The binder, a nanobody (VHH) of 114 residues, covered a mixed surface on a bacterial DUF952 domain-containing protein: a largely hydrophobic stretch of strand, flanked by helices carrying acidic side chains. Every structure and binding effect here is a model prediction, and none is an experimental finding.

Target sequence: MPADIRPDKTYVFHFCRQKDWENAIETGRYHGSELDQRDGFIHFSTAGQVRETAALHLEGIQDLVLLQIEADSLGDALKWEPSRGGILFPHLYGALHIDQVIAAYPLQLDEAGQHIFPDLGQ

Starting binder sequence: QVQLVESGGGLVQAGGSLRLSCAASGSTSGIAIMGWYRQAPGKQRELVAAINRSGSTVYADSVKGRFTLSRDNAKNTVYLQMNSLKPEDTAVYYCNVQTRRFYWGQGTQVTVSS

In silico complex, binder last:
Amino acid sequence: MPADIRPDKTYVFHFCRQKDWENAIETGRYHGSELDQRDGFIHFSTAGQVRETAALHLEGIQDLVLLQIEADSLGDALKWEPSRGGILFPHLYGALHIDQVIAAYPLQLDEAGQHIFPDLGQ
Amino acid sequence: QVQLVESGGGLVQAGGSLRLSCAASGSTSGIAIMGWYRQAPGKQRELVAAINRSGSTVYADSVKGRFTLSRDNAKNTVYLQMNSLKPEDTAVYYCNVQTRRFYWGQGTQVTVSS
């Protein structure tokens, strides 16, 4: 019965520094990185975009935490807009409430200095 | 500091069920996320399930429909009900609790025999 099989929820991901995530847990809200605040929105990635984003912009950073958020919980504040390469990326116009985050993954580096990602399901 | 007490692991035949518990004690104010990860020999540790304070959950694709995560905020305890267990579920299961810091349990072995 195809109508009884619901699609999986869509997830979007954000890289933050561990201290910023720790502060957000204390205050209840995350306002984005310095870059996010300068740009006016929090930059997110899909599961398929996270590795390239890390390799291009975050190489070697040891204190990264990857946050996982259900896209529907962000409502109309989440916009899909052209960015790197003309490809659509999710941008959140507003703060992220910590109760919207479903999982947070501390990222380690491999011997080559690249971030090791968990299986994000796709 | 947070201390985690894990329980419920063990040996079970394929098709069986186990229920894991993880109780957090100590400085437990502000727990945001609780969940379980697992690691099989020769594999990387993977998320099994996580639950936030509002009760929203995420599950690994390999366990959806078979595992259910629940959280008792008053007791700072998370429960993983594992049904229809398969040999592929054999792993050490680690409780994870996220406050201002990330806390990991020592792990509990789950072994599913065919």
């Amino acid at each position: 019965m195809p109508a009884d099989i619901r699609p999986d929820k869509t997830y979007v991901f954000h890289f933050c520094r561990q201290k910023d995530w720790e502060n957000a847990i204390e205050t209840g809200r995350y306002h984005g990185s310095e870059l996010d605040q300068r740009d006016g929105f929090i930059h997110f990635s899909t599961a398929g975009q996270v590795r390239e984003t890390a390799a291009l912009h975050l190489e070697g950073i040891q204190d990264l935490v990857l946050l996982q958020i259900e896209a529907d919980s962000l409502g109309d504040a989440l916009k899909w807009e052209p960015s790197r390469g003309g490809i659509l990326f999710p941008h959140l116009y507003g703060a992220l409430h910590i109760d919207q985050v479903i999982a947070a993954y501390p990222l380690q580096l491999d011997e080559a200095g690249q971030h090791i990602f968990p299986d994000l399901g796709q | 500091q947070v201390q985690l007490v894990e329980s419920g692991g063990g040996l079970v035949q394929a098709g069986g069920s186990l229920r894991l518990s993880c109780a957090a004690s100590g400085s437990t104010s502000g727990i945001a996320i609780m969940g379980w990860y697992r690691q099989a020999p020769g594999k990387q540790r993977e998320l099994v399930a996580a639950i936030n304070r509002s009760g929203s959950t995420v599950y690994a694709d390999s366990v959806k429909g078979r595992f259910t995560l629940s959280r008792d905020n008053a007791k700072n305890t998370v429960y993983l009900q594992m049904n229809s267990l398969k040999p592929e579920d054999t792993a050490v299961y680690y409780c994870n609790v996220q406050t201002r810091r990330f806390y990991w349990g020592q792990g509990t072995q789950v072994t599913v025999s065919s």

Numbering runs sequentially along each chain and follows no antibody scheme. In the starting model, the target's Val101 to Pro106 lay against binder Ile33, Tyr37, Leu47, Val58 and Phe102. Binder Asn52 and Gln98 hydrogen-bonded to the target backbone, while binder Arg53 and Arg100 formed salt bridges with target Asp99 and Glu26, respectively. Each variant was made from the best design so far, called the working design, and compared with it.

## Variant 1: p.Asn52Phe and p.Ser54Ala

For the p.Asn52Phe and p.Ser54Ala variant, predicted affinity declined sharply. In CDR2, Asn52 had hydrogen-bonded to the backbone of target Asp99 and Val101, while Ser54 only grazed Asp99. The variant could not be placed reliably on the target. Phenylalanine cannot replace those hydrogen bonds, a plausible cause, although the two mutations were not separated here.

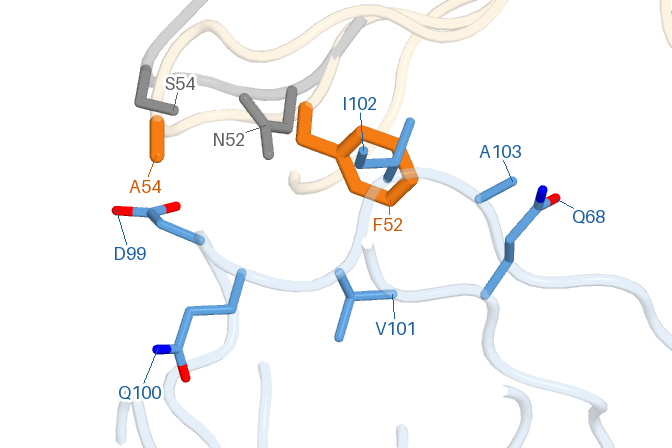
The p.Asn52Phe and p.Ser54Ala variant overlaid on the earlier pose near target Asp99 to Ala103, with old side chains gray, new ones orange and target residues blue. The close-ups each come from a single predicted structure, whose polar contacts are dashed; the text counts only contacts that most of the models share.

## Variant 2: p.Asn52Glu

Versus the working design, the p.Asn52Glu variant was probably a much weaker binder. No dependable pose emerged. Glutamate is longer than asparagine, lacks its hydrogen-bond donor and would bring negative charge toward target Asp99, so it likely could not preserve the bonds to the target backbone.

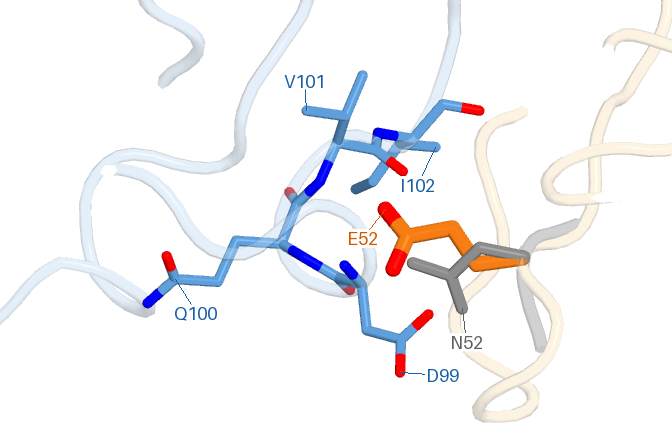
The p.Asn52Glu variant overlaid on the earlier pose, beside target Asp99 to Ile102.

## Variant 3: p.Thr57Asp

The binder was modified through p.Thr57Asp, and its predicted affinity held steady. Thr57 in CDR2 had only brushed target Tyr11 and Ile102. The aspartate formed salt bridges with target Arg6 and Lys9, plus a backbone hydrogen bond to Lys9. Binder Ile33 and Ser56 gained contact with target Ile102, while binder Phe102 lost target Val65. The new charge pairs may only have repaid the cost of shedding water. Thr57 was retained.

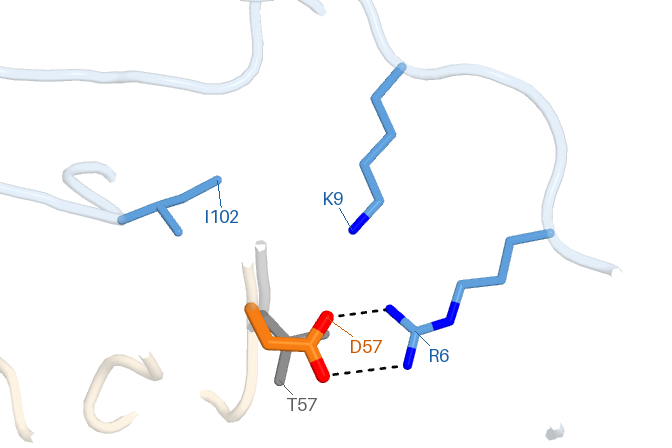
The p.Thr57Asp site with target Arg6, Lys9 and Ile102.

## Variant 4: p.Ser54Leu

Versus the working design, p.Ser54Leu was predicted to bind better. Where serine had scarcely reached target Asp99, leucine rested against it. The longer side chain probably covered more of this helical patch without adding charge. This variant became the working design.

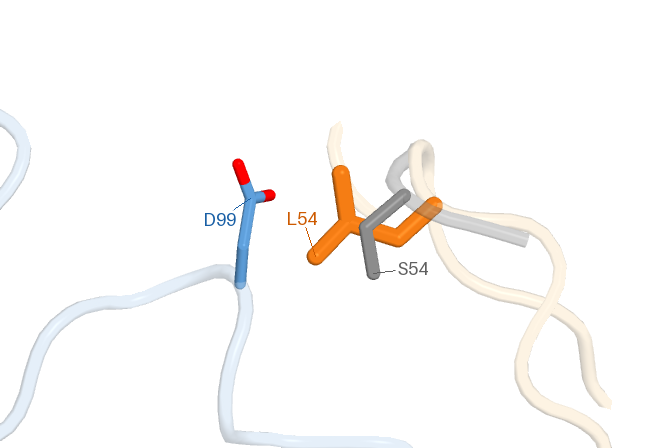
The p.Ser54Leu site with target Asp99.

## Variant 5: p.Leu54Phe and p.Val58Trp

In comparison to the working design, the binder carrying p.Leu54Phe and p.Val58Trp showed a large loss of predicted affinity. Leu54 had lain against target Asp99, and Val58 against target Ile102. With two aromatic rings in CDR2, the model found no convincing placement. Crowding was a possible cause, but neither mutation could be blamed individually.

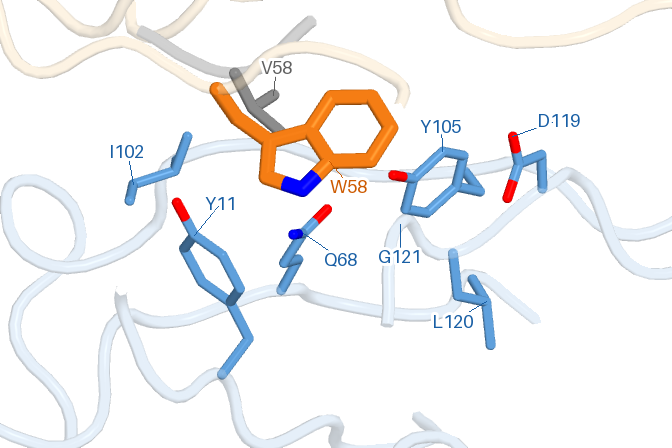
The p.Val58Trp site with target Tyr11, Gln68, Ile102, Tyr105 and Asp119 to Gly121.

## Variant 6: p.Ser56Asp and p.Phe102Tyr

For the p.Ser56Asp and p.Phe102Tyr variant, computed affinity dropped steeply. Ser56 in CDR2 had touched target Ile102, and Phe102 in CDR3 had nestled against target Trp21, Val65 and Pro106. The new pose was too uncertain to read. Each mutation added polarity at a hydrophobic contact, so either or both could have been responsible.

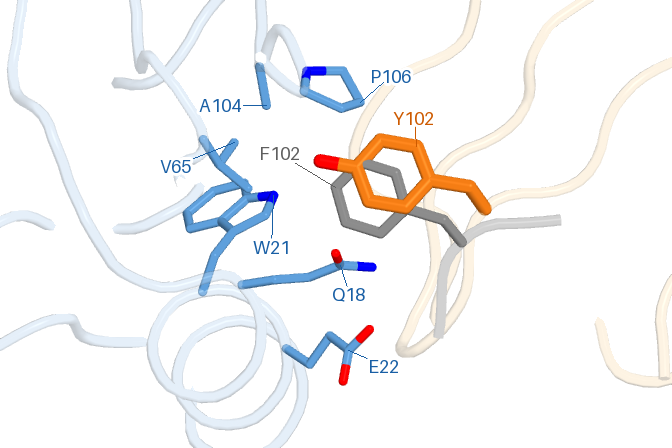
The p.Phe102Tyr site with target Gln18, Trp21, Glu22, Val65, Ala104 and Pro106.

## Variant 7: p.Arg53Lys and p.Leu54Arg

Versus the working design, the p.Arg53Lys and p.Leu54Arg variant was probably the weaker binder. Arg53 had both leaned on target Asp99 and formed a salt bridge with it, whereas Lys53 made no stable contact. Arg54 kept leucine's contact with Asp99 and took over the bridge. Binder Ala32 also lost target Ile25. Moving the bridge along CDR2 apparently did not make up for these losses, and the pair was dropped.

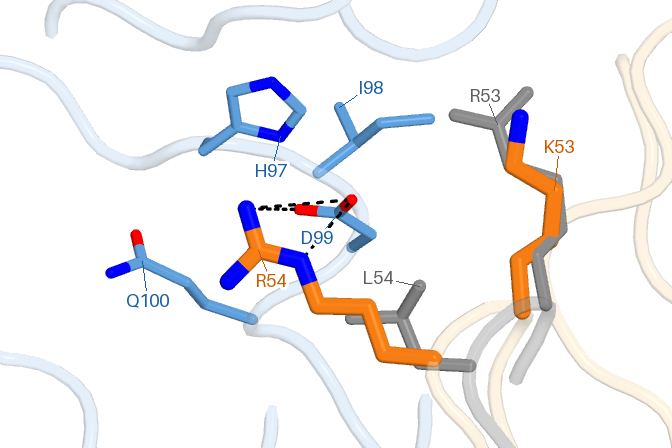
The p.Arg53Lys and p.Leu54Arg sites with target His97 to Gln100.

## Variant 8: p.Asn52Tyr

With p.Asn52Tyr as the only change, the binder's modelled affinity fell heavily. No trustworthy pose remained. Tyrosine can donate a hydrogen bond, but its hydroxyl sits beyond a bulky ring, probably too far out to meet the backbone of target Asp99 and Val101 as asparagine had.

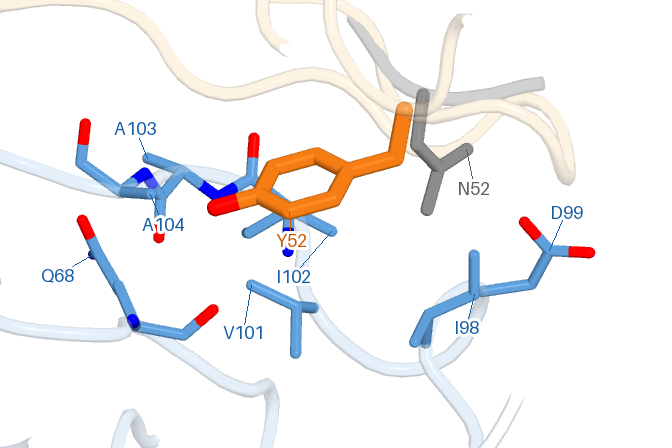
The p.Asn52Tyr variant overlaid on the earlier pose, near target Gln68, Ile98, Asp99 and Val101 to Ala104.

## Variant 9: p.Leu54Asp

Versus the working design, p.Leu54Asp was expected to bind far worse. Leucine's contact with target Asp99 gave way to an unresolved pose. The mutation would set one carboxylate beside another, making charge repulsion a likely explanation.

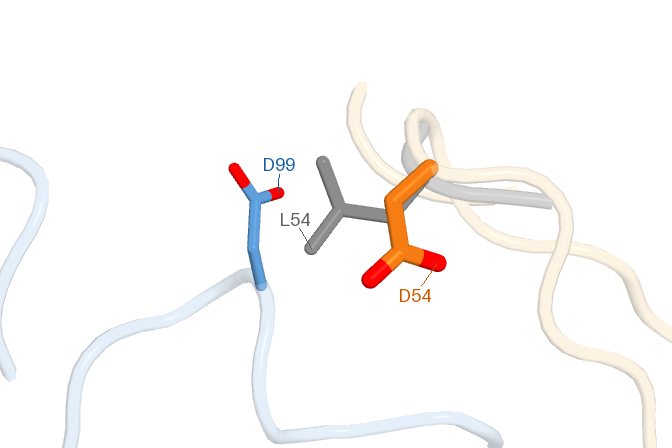
The p.Leu54Asp variant overlaid on the earlier pose, beside target Asp99.

## Variant 10: p.Leu54Tyr

In comparison to the working design, the binder carrying p.Leu54Tyr showed a loss of predicted affinity. Tyrosine lay against target Asp99 just as leucine had, and binder Phe102 gained contact with target Gln18. These contacts did not explain the decline, though a rigid ring may have fitted less comfortably. Leu54 stayed.

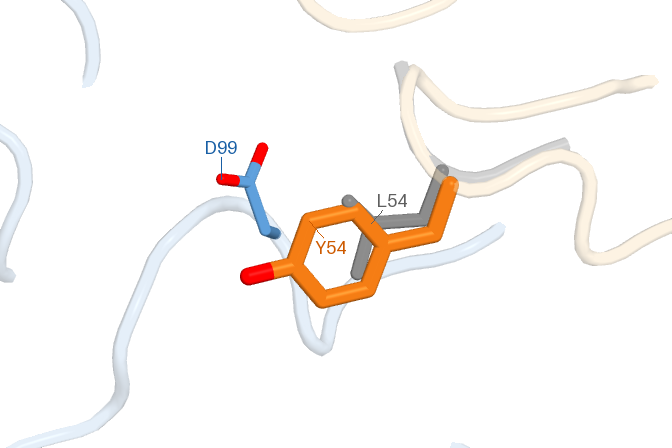
The p.Leu54Tyr site with target Asp99.

## Variant 11: p.Leu54Ile

For the p.Leu54Ile variant, predicted affinity was essentially unchanged. Isoleucine preserved the contact with target Asp99, while binder Val58 picked up target Tyr11 and binder Phe102 picked up target Gln18. The position seemed indifferent to the branching of these equally sized aliphatic side chains. The working design kept leucine.

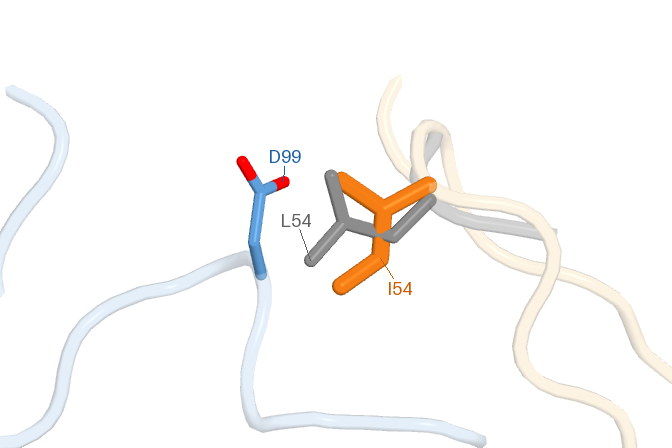
The p.Leu54Ile site with target Asp99.

## Variant 12: p.Ile33Asn and p.Phe102Leu

Versus the working design, the p.Ile33Asn and p.Phe102Leu variant was probably a far weaker binder. Ile33 in CDR1 had covered target Val101 and Ala103, and binder Phe102 had met target Trp21, Val65 and Pro106. The variant had no well-defined position on the target. One hydrophobic contact became polar and the other lost its ring, and their separate costs remained unknown.

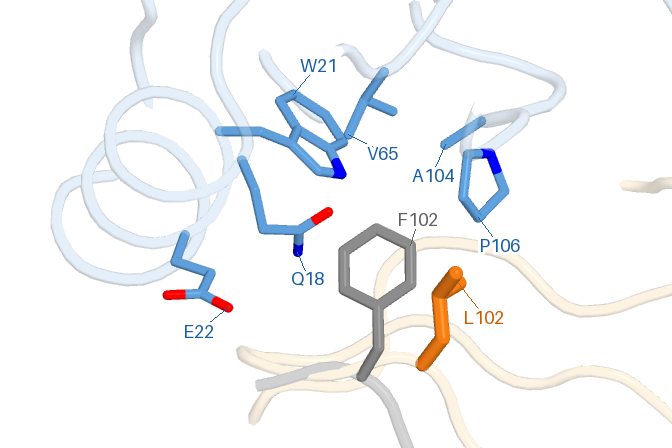
The p.Phe102Leu site with target Gln18, Trp21, Glu22, Val65, Ala104 and Pro106.

## Variant 13: p.Ser56Phe

The binder was altered through p.Ser56Phe, and its computed affinity stayed about level. Phenylalanine touched target Ile102, as serine had, while binder Arg53 stopped packing against target Asp99. This CDR2 position evidently had room for a ring but drew no net benefit from it. Ser56 was kept.

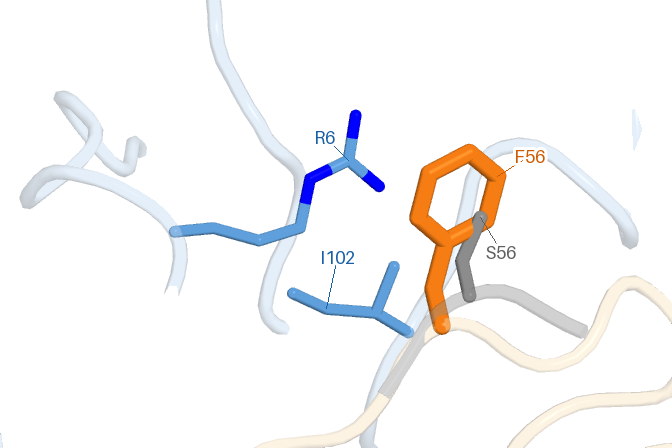
The p.Ser56Phe site with target Arg6 and Ile102.

## Variant 14: p.Gly30His and p.Thr99Ala

Versus the working design, p.Gly30His with p.Thr99Ala was predicted to bind better. Gly30 in CDR1 had hardly reached target Ile25, whereas histidine lay against Ile25 and Glu26 and hydrogen-bonded to the Glu26 backbone. In CDR3, Thr99 had skimmed Ile25, and alanine lightly touched both Glu22 and Ile25.

Binder Phe102 gained contact with target Gln18 and a backbone hydrogen bond to target Glu22, while binder Arg100 lost its bridge to Glu26. Fuller coverage of this helix may explain the gain, though neither mutation was tried alone. Both were carried forward.

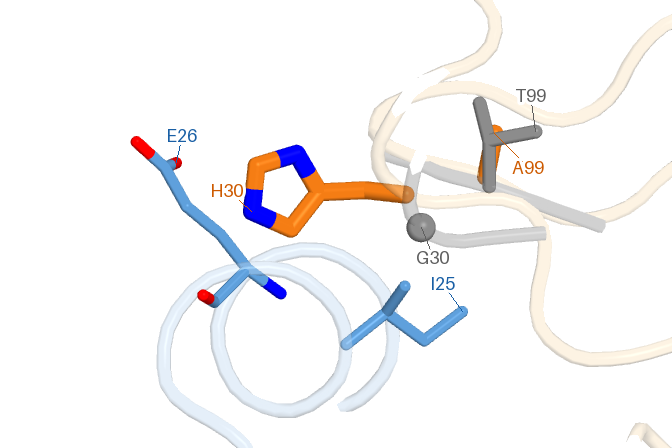
The p.Gly30His and p.Thr99Ala sites with target Ile25 and Glu26.

## Variant 15: p.Leu54Ala and p.Gln98Val

In comparison to the working design, the binder carrying p.Leu54Ala and p.Gln98Val showed a large gain in predicted affinity. Alanine gave up most of leucine's contact with target Asp99. In CDR3, Gln98 had hydrogen-bonded to target Trp21 and the backbone of target Ala104; valine instead sat against Trp21.

Binder Ala99 gained a backbone hydrogen bond to Trp21, and binder Ile33 and Val58 gained target Ile102 and Tyr11, respectively. Binder Asp61 moved away from the like-charged target Asp119. Lost were binder His30's hydrogen bond to Glu26 and binder Ala32's contact with Ile25.

A compact hydrophobic side chain may have let the binder settle better against Trp21, but the credit belonged to the pair. This became the working design, showing that leucine at position 54 was dispensable in this combination.

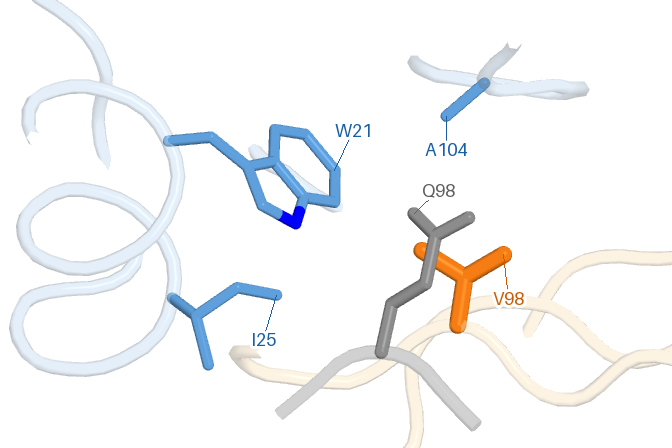
The p.Gln98Val site with target Trp21, Ile25 and Ala104.

## Variant 16: p.Ile33Arg

For the p.Ile33Arg variant, modelled affinity declined drastically. Ile33 had spanned target Val101, Ile102 and Ala103, and with arginine no credible pose was found. A long, charged side chain was probably a poor match for this nonpolar stretch.

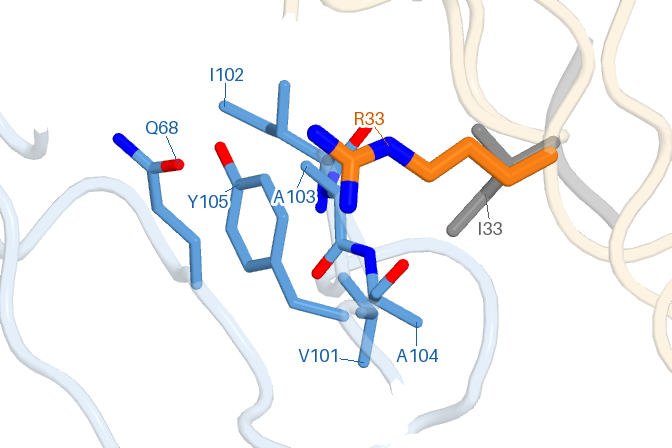
The p.Ile33Arg variant overlaid on the earlier pose, near target Gln68 and Val101 to Tyr105.

## Variant 17: p.Ile33Leu and p.Asn52Leu

Versus the working design, the p.Ile33Leu and p.Asn52Leu variant was probably much the weaker binder. Its placement was unreliable. Leucine at position 33 kept the hydrophobic character facing target Val101 to Ala103, but at position 52 it could not hydrogen-bond to the backbone of target Asp99 and Val101. Earlier results made the loss of Asn52 the likelier cause, leaving p.Ile33Leu itself unjudged.

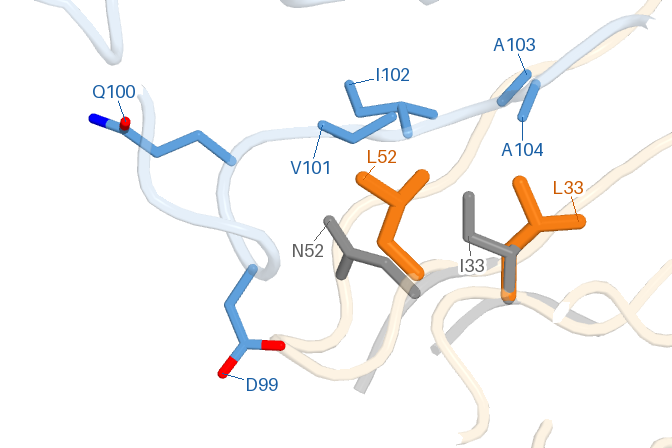
The p.Ile33Leu and p.Asn52Leu variant overlaid on the earlier pose, near target Asp99 to Ala104.

## The final design and the target's preferences

Variant 15 was the best design overall, with a confidently modelled interface and much stronger predicted binding than the start. Its net mutations were p.Gly30His, p.Ser54Ala, p.Gln98Val and p.Thr99Ala.

Final binder sequence: QVQLVESGGGLVQAGGSLRLSCAASGSTSHIAIMGWYRQAPGKQRELVAAINRAGSTVYADSVKGRFTLSRDNAKNTVYLQMNSLKPEDTAVYYCNVVARRFYWGQGTQVTVSS

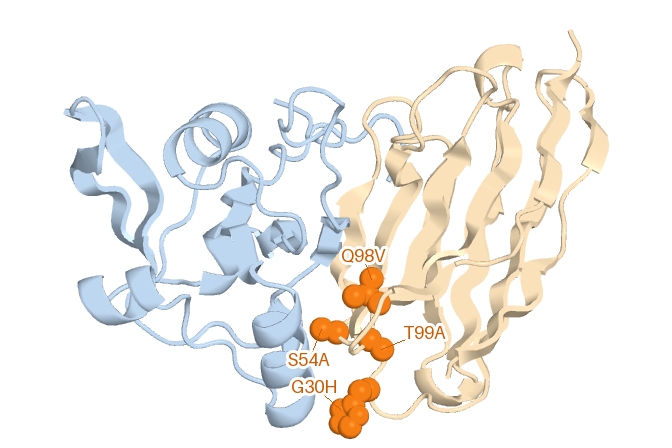
The final complex, with the target pale blue, the binder pale orange and side chains that differ from the start shown as orange spheres.

The predictions favored a small amide at binder position 52, bonded to the backbone of target Asp99 and Val101, and hydrophobic cover along the adjoining strand. Binder Ile33 lay across target Val101 to Ala103, Val58 against target Tyr11 and Ile102, and Phe102 against target Val65, Ala104 and Pro106. Framework Tyr37 and Leu47, never varied, met target Tyr105.

At the target helix spanning Gln18 to Glu26, the favored combination placed binder Val98 on Trp21 and His30 on Ile25, with a small Ala99 bonding to Trp21 through the backbone. In the final model, binder Arg100 bridged to target Glu22 and Glu26, and binder Arg101 to Glu22. Binder position 54 suited an aliphatic residue: leucine, isoleucine or, alongside Val98, alanine.

The predictions argued against replacing binder Asn52, putting arginine at position 33, or placing an acid or tyrosine at position 54. They also advised caution with binder Phe102 and Val58, although these were changed only in pairs. Extra bulk at position 56 and extra salt bridges from position 57 brought no predicted advantage.